The target was a DNA primase from Flavobacteriaceae, possibly a single domain of it, with the sequence: MKRVIVEYKKLTTDILDLLIEKYPDGYDYTDIISFKNSKGETIKAVEVKTDDTLYLVKISAMLEQTMEDYLEDEDSFEEL

The starting design was an 81-residue minibinder with the sequence: SPARNALWAVALLAAGILEDKGHALDTVQMLLDLLRKYRFSKEARDYARNFMKKIRKEFSKNPEVKKTVDEIFAAIEKQDQ

Folding the sequences together gives this model.
């Protein structure tokens, strides 16, 4: 099975469809895997697949921070 | 159709715009396509609405981004009903 690391600029609607179908009730932090790339960098990703391809959709530090800020700040985007 | 929680996908698109604003139009168009295809959870709709308010302000001089963001607001509002 072919393995492809997907960064933000490589996202397509097809890959986003796979993500939404895999997480119909929301994401789960236990689904995030960690591994080292060939440069020794730690990469966090979520796996989605087709019949012939495993996509490793990269979870950047920016994405993690954005989700943490949203969850911790219930008033962040709307006034009461 | 069953509700879909797209929160993770919206967060991924949001982080992508923050990392590379040159792809903002493509990214908001992807979000609009998802909103037309899936029923988002309330959490995903709230996150998307709040983030799109920021994007509309940031790209206030870009009429294509603003138009697409306004279509996203309309799609979210339709799902709220």
């Amino acid at each position: 099975m072919k393995r492809v690391i997907v960064e933000y600029k490589k996202l397509t609607t097809d890959i986003l469809d796979l993500l939404i179908e895999k997480y119909p009730d929301g994401y789960d932090y236990t689904d995030i895997i960690s591994f080292k790339n060939s440069k020794g960098e730690t990469i966090k990703a979520v796996e989605v697949k087709t019949d012939d391809t495993l996509y490793l959709v990269k979870i950047s530090a920016m994405l993690e921070q954005t989700m943490e800020d949203y969850l911790e700040d219930e008033d962040s985007f709307e006034e009461l | 159709s069953p509700a879909r929680n797209a929160l993770w996908a919206v967060a991924l698109l949001a982080a992508g715009i923050l990392e590379d604003k040159g792809h903002a139009l493509d990214t908001v168009q992807m979000l609009l396509d998802l909103l037309r295809k899936y029923r988002f959870s309330k959490e995903a709709r709230d996150y998307a609405r709040n983030f799109m308010k920021k994007i509309r302000k940031e790209f206030s001089k870009n009429p294509e981004v603003k138009k697409t963001v306004d279509e996203i607001f309309a799609a979210i509002e339709k799902q709220d009903q």

The site was a largely helical surface of the target, where the hydrophobic Leu11, Leu16, Ile20, Met62, Leu63 and Met67 lay alongside polar residues such as Asp17, Glu21, Asp25 and Ser60. The binder laid its first helix across the hydrophobic residues, with its N-terminal loop beside target Pro24 and Asp25. Its second helix and the following loop ran along the target from Tyr8 to Glu21, and its third helix reached target Tyr70 and Phe77.

All structures and effects described here were computed from models of the interface, not measured. Each step mutated the best binder so far, called the parent.

## Step 1: Ala15Tyr and Asp33Leu

Together, Ala15Tyr and Asp33Leu were predicted to be tolerated, but offered no gain and were not kept. In the first helix, Ala15 had rested against target Met62 and Leu63, whereas the larger tyrosine lay against Ser60 and Met62. Binder Glu19 lost its hydrogen bond to target Ser60. Position 33, in the second helix, only grazed target Thr13 with either side chain.

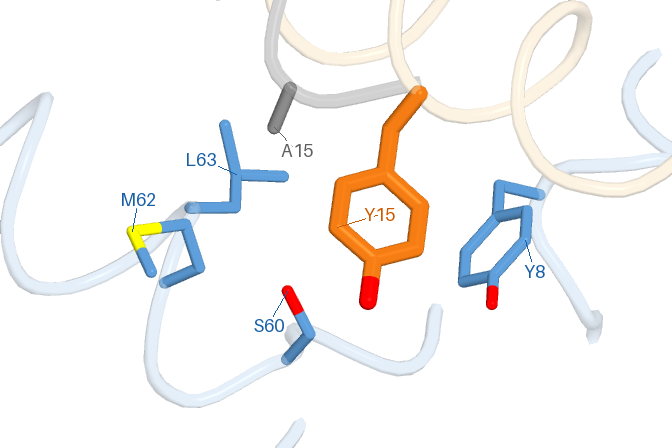
Ala15Tyr is shown with the old side chain in gray, the new one in orange, and target Tyr8, Ser60, Met62 and Leu63 in blue. Here and below, any dashes link polar atoms that lie close in one sampled model; the text goes by what most predictions agree on, which may be fewer bonds.

## Step 2: Ile17Leu and Glu19Met

The first-helix mutations Ile17Leu and Glu19Met were predicted to be neutral as a pair, and the parent was retained. Leu17 gave up the isoleucine's faint contact with target Tyr8. Met19 could not reproduce the glutamate's hydrogen bond to target Ser60, but its long, flexible side chain still lay against Met62.

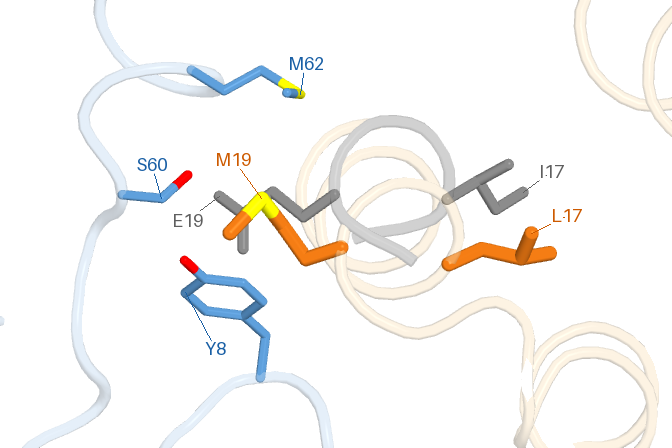
Glu19Met and Ile17Leu are shown with target Tyr8, Ser60 and Met62.

## Step 3: Tyr38Gln

Tyr38Gln was predicted to be damaging and was discarded. From the loop after the second helix, the tyrosine had hydrogen-bonded to target Asp17 and Glu21 while leaning on Asp17 and Ile20. Glutamine only brushed Ile20. Farther away, the backbone hydrogen bond between binder Asn5 and target Pro24 disappeared, so the cost may not have been purely local.

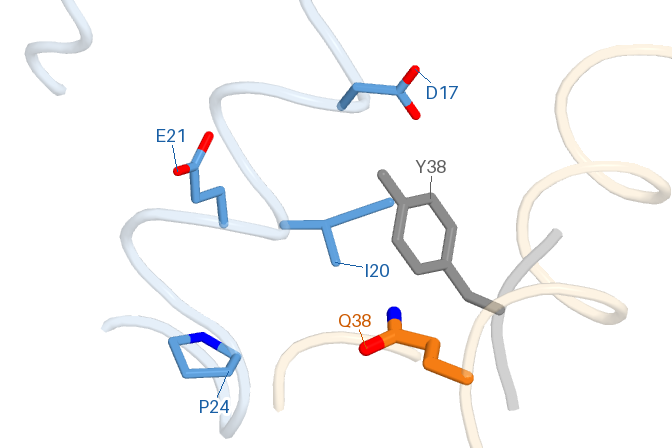
Tyr38Gln is shown with target Asp17, Ile20, Glu21 and Pro24.

## Step 4: Ala6Glu

A damaging effect was predicted for Ala6Glu, in the N-terminal loop, and it was dropped. Alanine had sat against target Ile20, but glutamate found no stable partner. Binder Asn5 also traded its hydrogen bond to target Pro24 for one to the backbone of Ile20. A long, charged side chain probably suited this hydrophobic spot poorly.

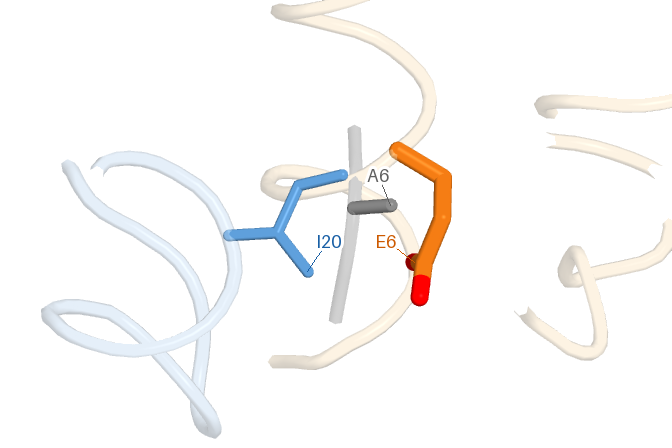
Ala6Glu is shown with target Ile20.

## Step 5: Tyr38Asn

Tyr38Asn was predicted to be tolerated, though it did not displace the parent. Asparagine lost the tyrosine's hydrogen bonds and only skimmed target Asp17 and Ile20. Elsewhere, binder Asp20 gained a salt bridge to target Lys9, which binder His23 also contacted. These gains may explain why asparagine fared better than glutamine, since the contacts at position 38 did not.

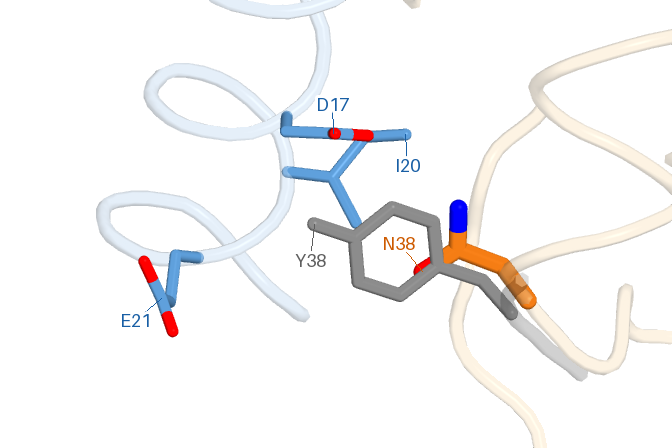
Tyr38Asn is shown with target Asp17, Ile20 and Glu21.

## Step 6: Leu13Arg

Leu13Arg was predicted to be severely damaging and was rejected. The leucine, in the first helix, had packed against target Leu16. With arginine, the binder could not be placed reliably on the target, most likely because a charge had been forced into a hydrophobic part of the interface.

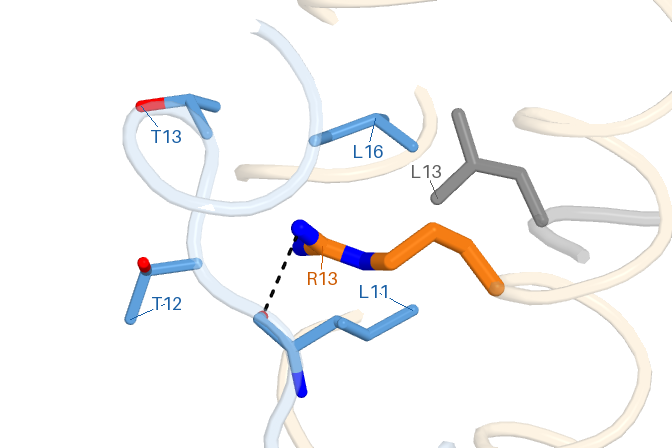
Leu13Arg is shown with target Leu11, Thr12, Thr13 and Leu16.

## Step 7: Leu18Lys

Leu18Lys, in the first helix, was predicted to be advantageous, and this variant became the parent. Both side chains lay against target Met62. Lysine can supply such a contact through its hydrocarbon stem while leaving its charge in water, which may have suited the edge of the site. Binder Arg4 and Tyr38 gained packing with target Pro24 and Glu21, respectively, although binder Glu19 lost its hydrogen bond to target Ser60. No single contact clearly explained the gain.

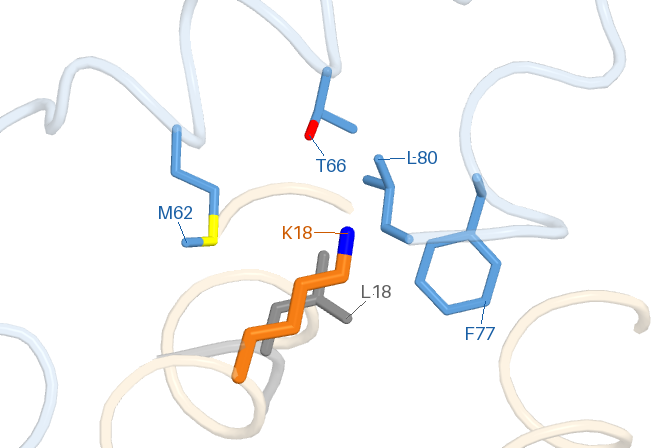
Leu18Lys is shown with target Met62, Thr66, Phe77 and Leu80.

## Step 8: Tyr38Arg

The prediction for Tyr38Arg was damaging, so the parent stood. Arginine replaced the tyrosine's hydrogen bonds to target Asp17 and Glu21 with salt bridges and stayed against Ile20. However, binder Arg4 lost its own salt bridge to target Glu21 and its contact with Ile20. The two arginines may have competed for the same patch.

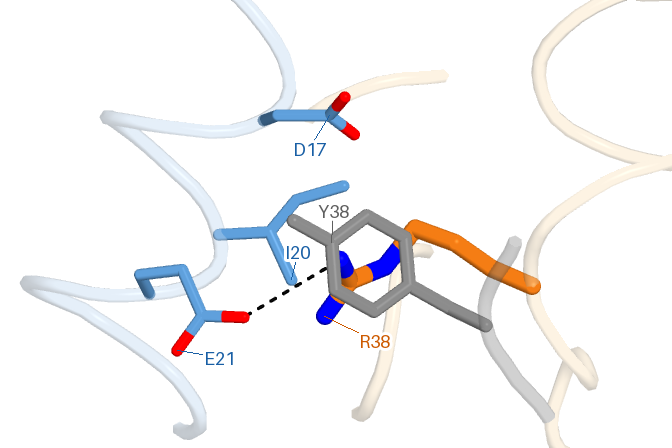
Tyr38Arg is shown with target Asp17, Ile20 and Glu21.

## Step 9: Gly16Phe and Asn50Leu

Combining Gly16Phe with Asn50Leu was predicted to be damaging, and neither was kept. In the first helix, phenylalanine packed against target Tyr8, which the glycine had scarcely reached. In the third helix, position 50 exchanged a marginal contact with target Phe77 for an equally light one with Tyr70. These contacts did not account for the decline or show which mutation caused it.

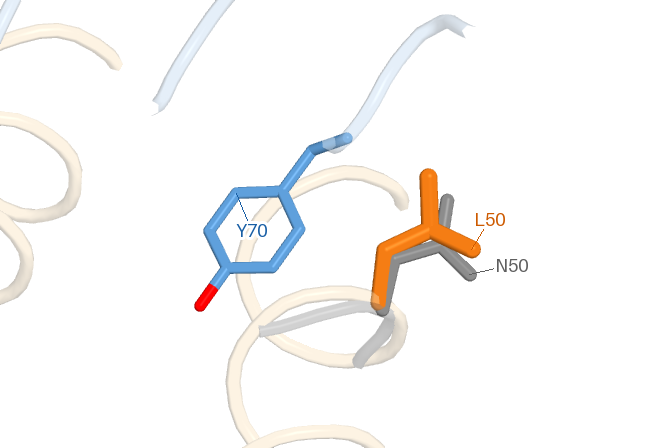
Asn50Leu is shown with target Tyr70, with the old binder superimposed on the new pose.

## Step 10: Tyr38Glu

Tyr38Glu was predicted to be strongly damaging and was discarded. It removed the tyrosine's hydrogen bonds and packing and brought a negative charge close to target Asp17. Binder Lys37 no longer packed against that aspartate, and binder Arg4 lost its salt bridge to target Glu21. Repulsion from the acidic patch plausibly made this the most costly replacement for the tyrosine.

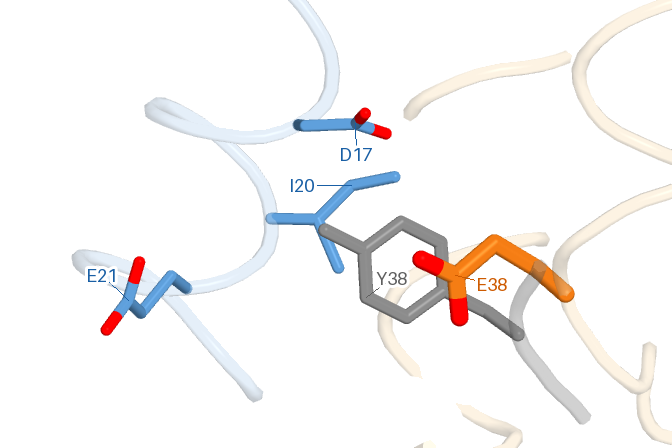
Tyr38Glu is shown with target Asp17, Ile20 and Glu21.

## Step 11: Arg4Met and Trp8Phe

Arg4Met and Trp8Phe were jointly predicted to be damaging and were not carried forward. Arg4 had contacted target Ile20 and Pro24 and paired with Glu21, whereas methionine only grazed Asp25, Gly26 and Tyr27. Binder Asn5 lost its hydrogen bonds to the target backbone as well. In the first helix, Trp8 had lain against target Tyr27 and Met67, while phenylalanine nestled among Leu19, Tyr27, Val46, Ile59 and Leu63. The loosened N-terminal loop was a plausible cause, but the mutations were not tested separately.

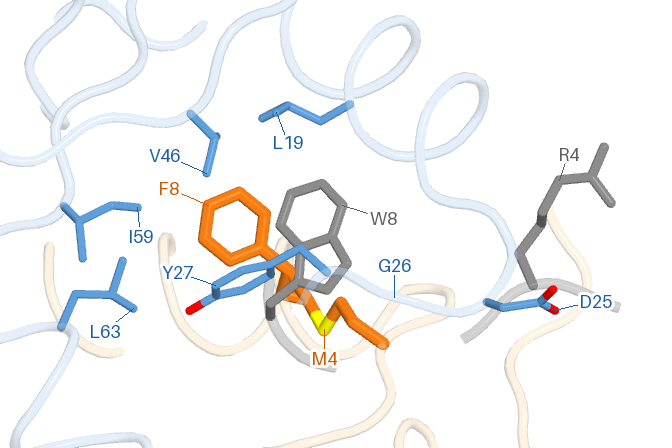
Trp8Phe and Arg4Met are shown with target Leu19, Asp25, Gly26, Tyr27, Val46, Ile59 and Leu63.

## Step 12: Ala11Phe and Tyr38Arg

Ala11Phe with Tyr38Arg was predicted to be advantageous, and both entered the parent. Ala11, in the first helix, had touched target Leu63 and Met67, whereas the phenyl ring extended across Thr66, Met67 and Tyr70. Arg38 again formed salt bridges to target Asp17 and Glu21, and binder Arg4 again lost its hold there. Binder Lys18 and Glu19 gained hydrogen bonds to target Thr66 and Ser60, respectively. Because Tyr38Arg alone had harmed the same parent, the benefit pointed to Phe11, probably through broader hydrophobic and aromatic packing.

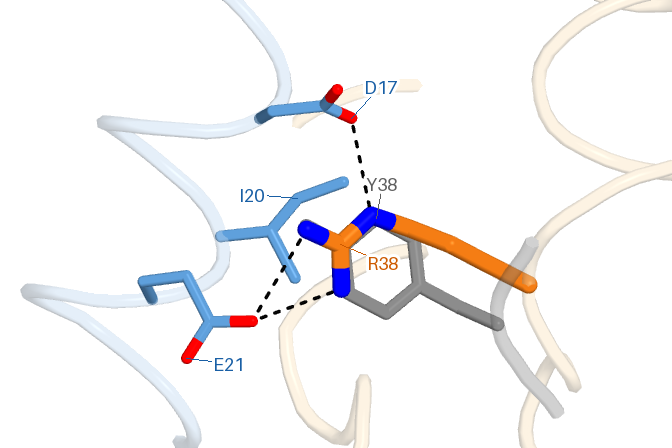
Tyr38Arg is shown with target Asp17, Ile20 and Glu21.

## Step 13: Ala6Gly and Ile17Ser

For Ala6Gly and Ile17Ser the prediction was advantageous, and the pair was carried forward. Neither position made much contact: residue 6 went from brushing target Ile20 to brushing Pro24, and residue 17 stayed at the fringe of target Tyr8. In the binder's N-terminal loop, however, Pro2 settled against target Pro24, and Ala3 and Arg4 made backbone hydrogen bonds to target Asp25. Glycine's flexibility may have allowed this, although its effect was not separated from that of the serine.

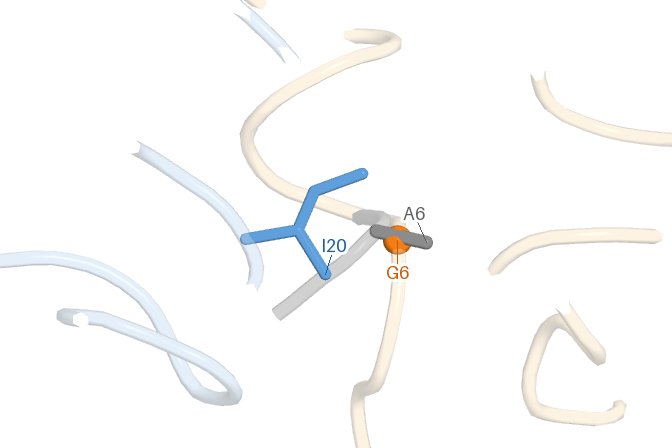
Ala6Gly is shown with target Ile20.

## Step 14: Glu19Ile

Glu19Ile was predicted to be severely damaging and was rejected. Glutamate had hydrogen-bonded to target Ser60 and lain against Met62, but the variant had no dependable binding pose. Losing the hydrogen bond was unlikely to be the whole reason, as methionine had been tolerated here in step 2, albeit in an earlier parent. Isoleucine branches close to the backbone and may have fitted the end of the first helix poorly.

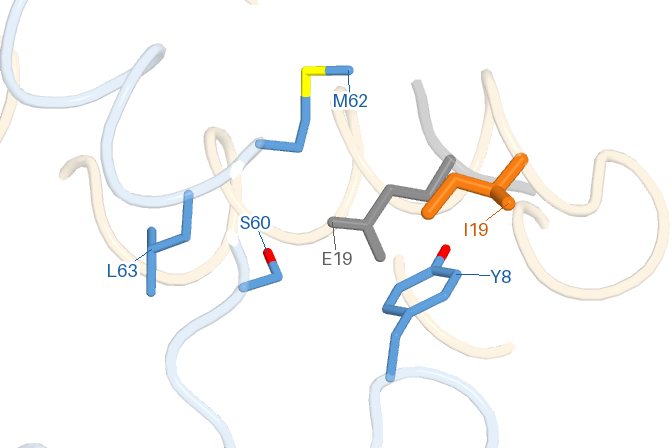
Glu19Ile is shown with target Tyr8, Ser60, Met62 and Leu63, with the variant superimposed on the parent's pose.

## Step 15: Ala3Asp

Ala3Asp was predicted to be tolerated, leaving the parent in place. Position 3 lost its backbone hydrogen bond to target Asp25 and now held a like charge near it. Binder Asn5 regained its backbone hydrogen bond with target Pro24 as binder Pro2 lost contact, suggesting that the loop adjusted enough to compensate.

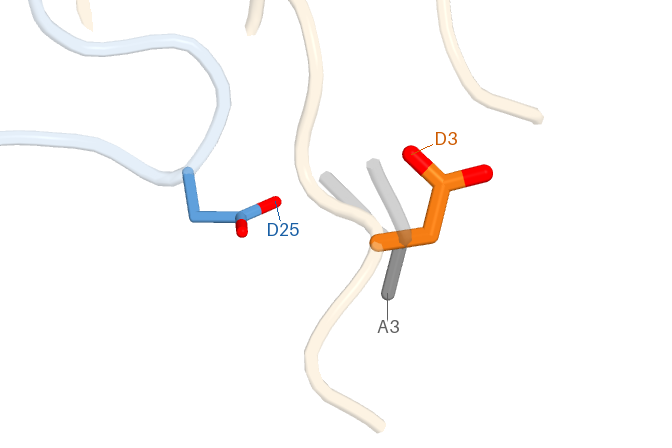
Ala3Asp is shown with target Asp25.

## Step 16: Glu19Leu and Asp20Tyr

The combination of Glu19Leu and Asp20Tyr was predicted to be highly damaging and was dropped. Glu19 had engaged target Ser60 and Met62, while Asp20, in the loop after the first helix, had leaned on target Tyr8 and formed a salt bridge with Lys9. No reliable complex emerged for the variant. Removing two neighboring polar anchors at once may have been responsible.

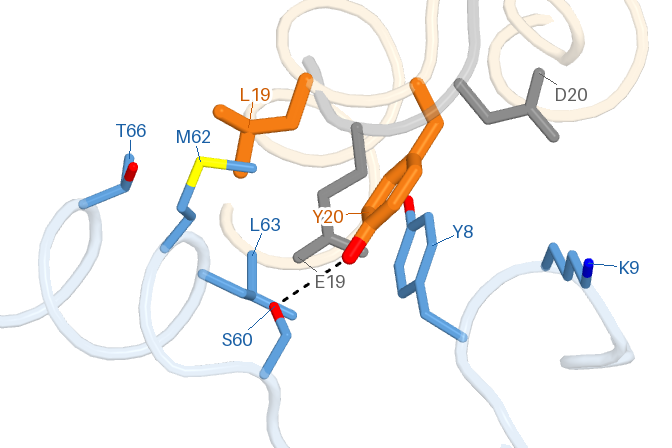
Glu19Leu and Asp20Tyr are shown with target Tyr8, Lys9, Ser60, Met62, Leu63 and Thr66.

## Step 17: Arg4Phe and Leu34Asn

Arg4Phe with Leu34Asn was predicted to be severely damaging, and neither was retained. Arg4 had made a backbone hydrogen bond to target Asp25 and a salt bridge with Glu74. Leu34, in the second helix, had covered target Thr13, Leu16 and Ile20. The variant's position on the target was uncertain, which could have reflected the lost charge, a polar amide on a hydrophobic surface, or both.

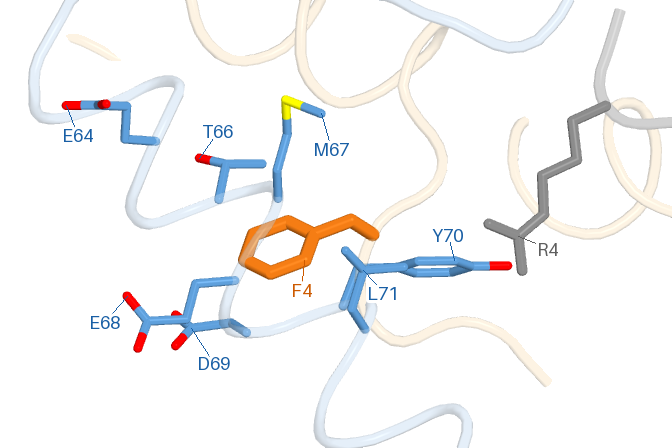
Arg4Phe is shown with target residues including Met67, Glu68, Tyr70 and Leu71, with the variant superimposed on the parent's pose.

## Step 18: Phe11Ala

The reversion Phe11Ala was predicted to be strongly damaging, so phenylalanine stayed. Alanine still touched target Met67 but could not reach Tyr70, and binder Pro2 and Ala3 lost their contacts with target Pro24 and Asp25. This single mutation supported the importance of the ring inferred in step 12.

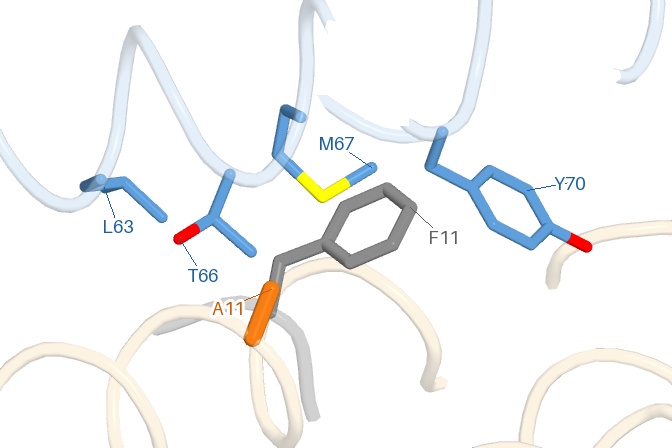
Phe11Ala is shown with target Leu63, Thr66, Met67 and Tyr70.

## The resulting design

The best design arose in step 13 and carried Ala6Gly, Ala11Phe, Ile17Ser, Leu18Lys and Tyr38Arg. It was predicted to be far better than the starting design, with a confidently modelled interface. Its sequence was: SPARNGLWAVFLLAAGSKEDKGHALDTVQMLLDLLRKRRFSKEARDYARNFMKKIRKEFSKNPEVKKTVDEIFAAIEKQDQ

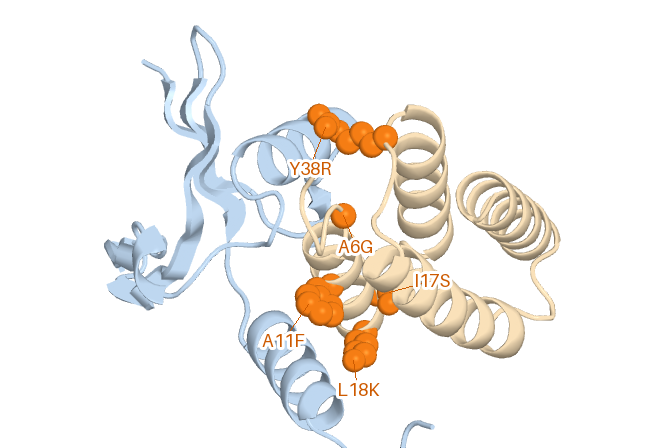
The final complex is shown with the target in pale blue, the binder in pale orange, and the side chains that differ from the start as orange spheres.

Overall, the predictions favored a hydrophobic binder face with phenylalanine at position 11, against target Met67 and Tyr70, and leucine at position 13, against target Leu16. Binder Trp8 and Leu34 extended this face toward target Tyr27 and Ile20, respectively, although each was changed only alongside another mutation. Around it, they favored lysine at position 18, beside target Met62 and Thr66, and retention of the acidic Glu19 and Asp20, facing target Ser60 and Lys9. Gly6 and Ser17 were favored as a pair, with the N-terminal loop hydrogen-bonded to target Asp25. Position 38 worked with tyrosine or asparagine, while arginine appeared in an improved design only alongside Phe11.

The predictions disfavored charged residues at binder positions 6 and 13, which faced hydrophobic target residues, as well as isoleucine at position 19 and both variants that made Arg4 hydrophobic. At position 38 they disfavored glutamine and, above all, a negative charge beside target Asp17 and Glu21.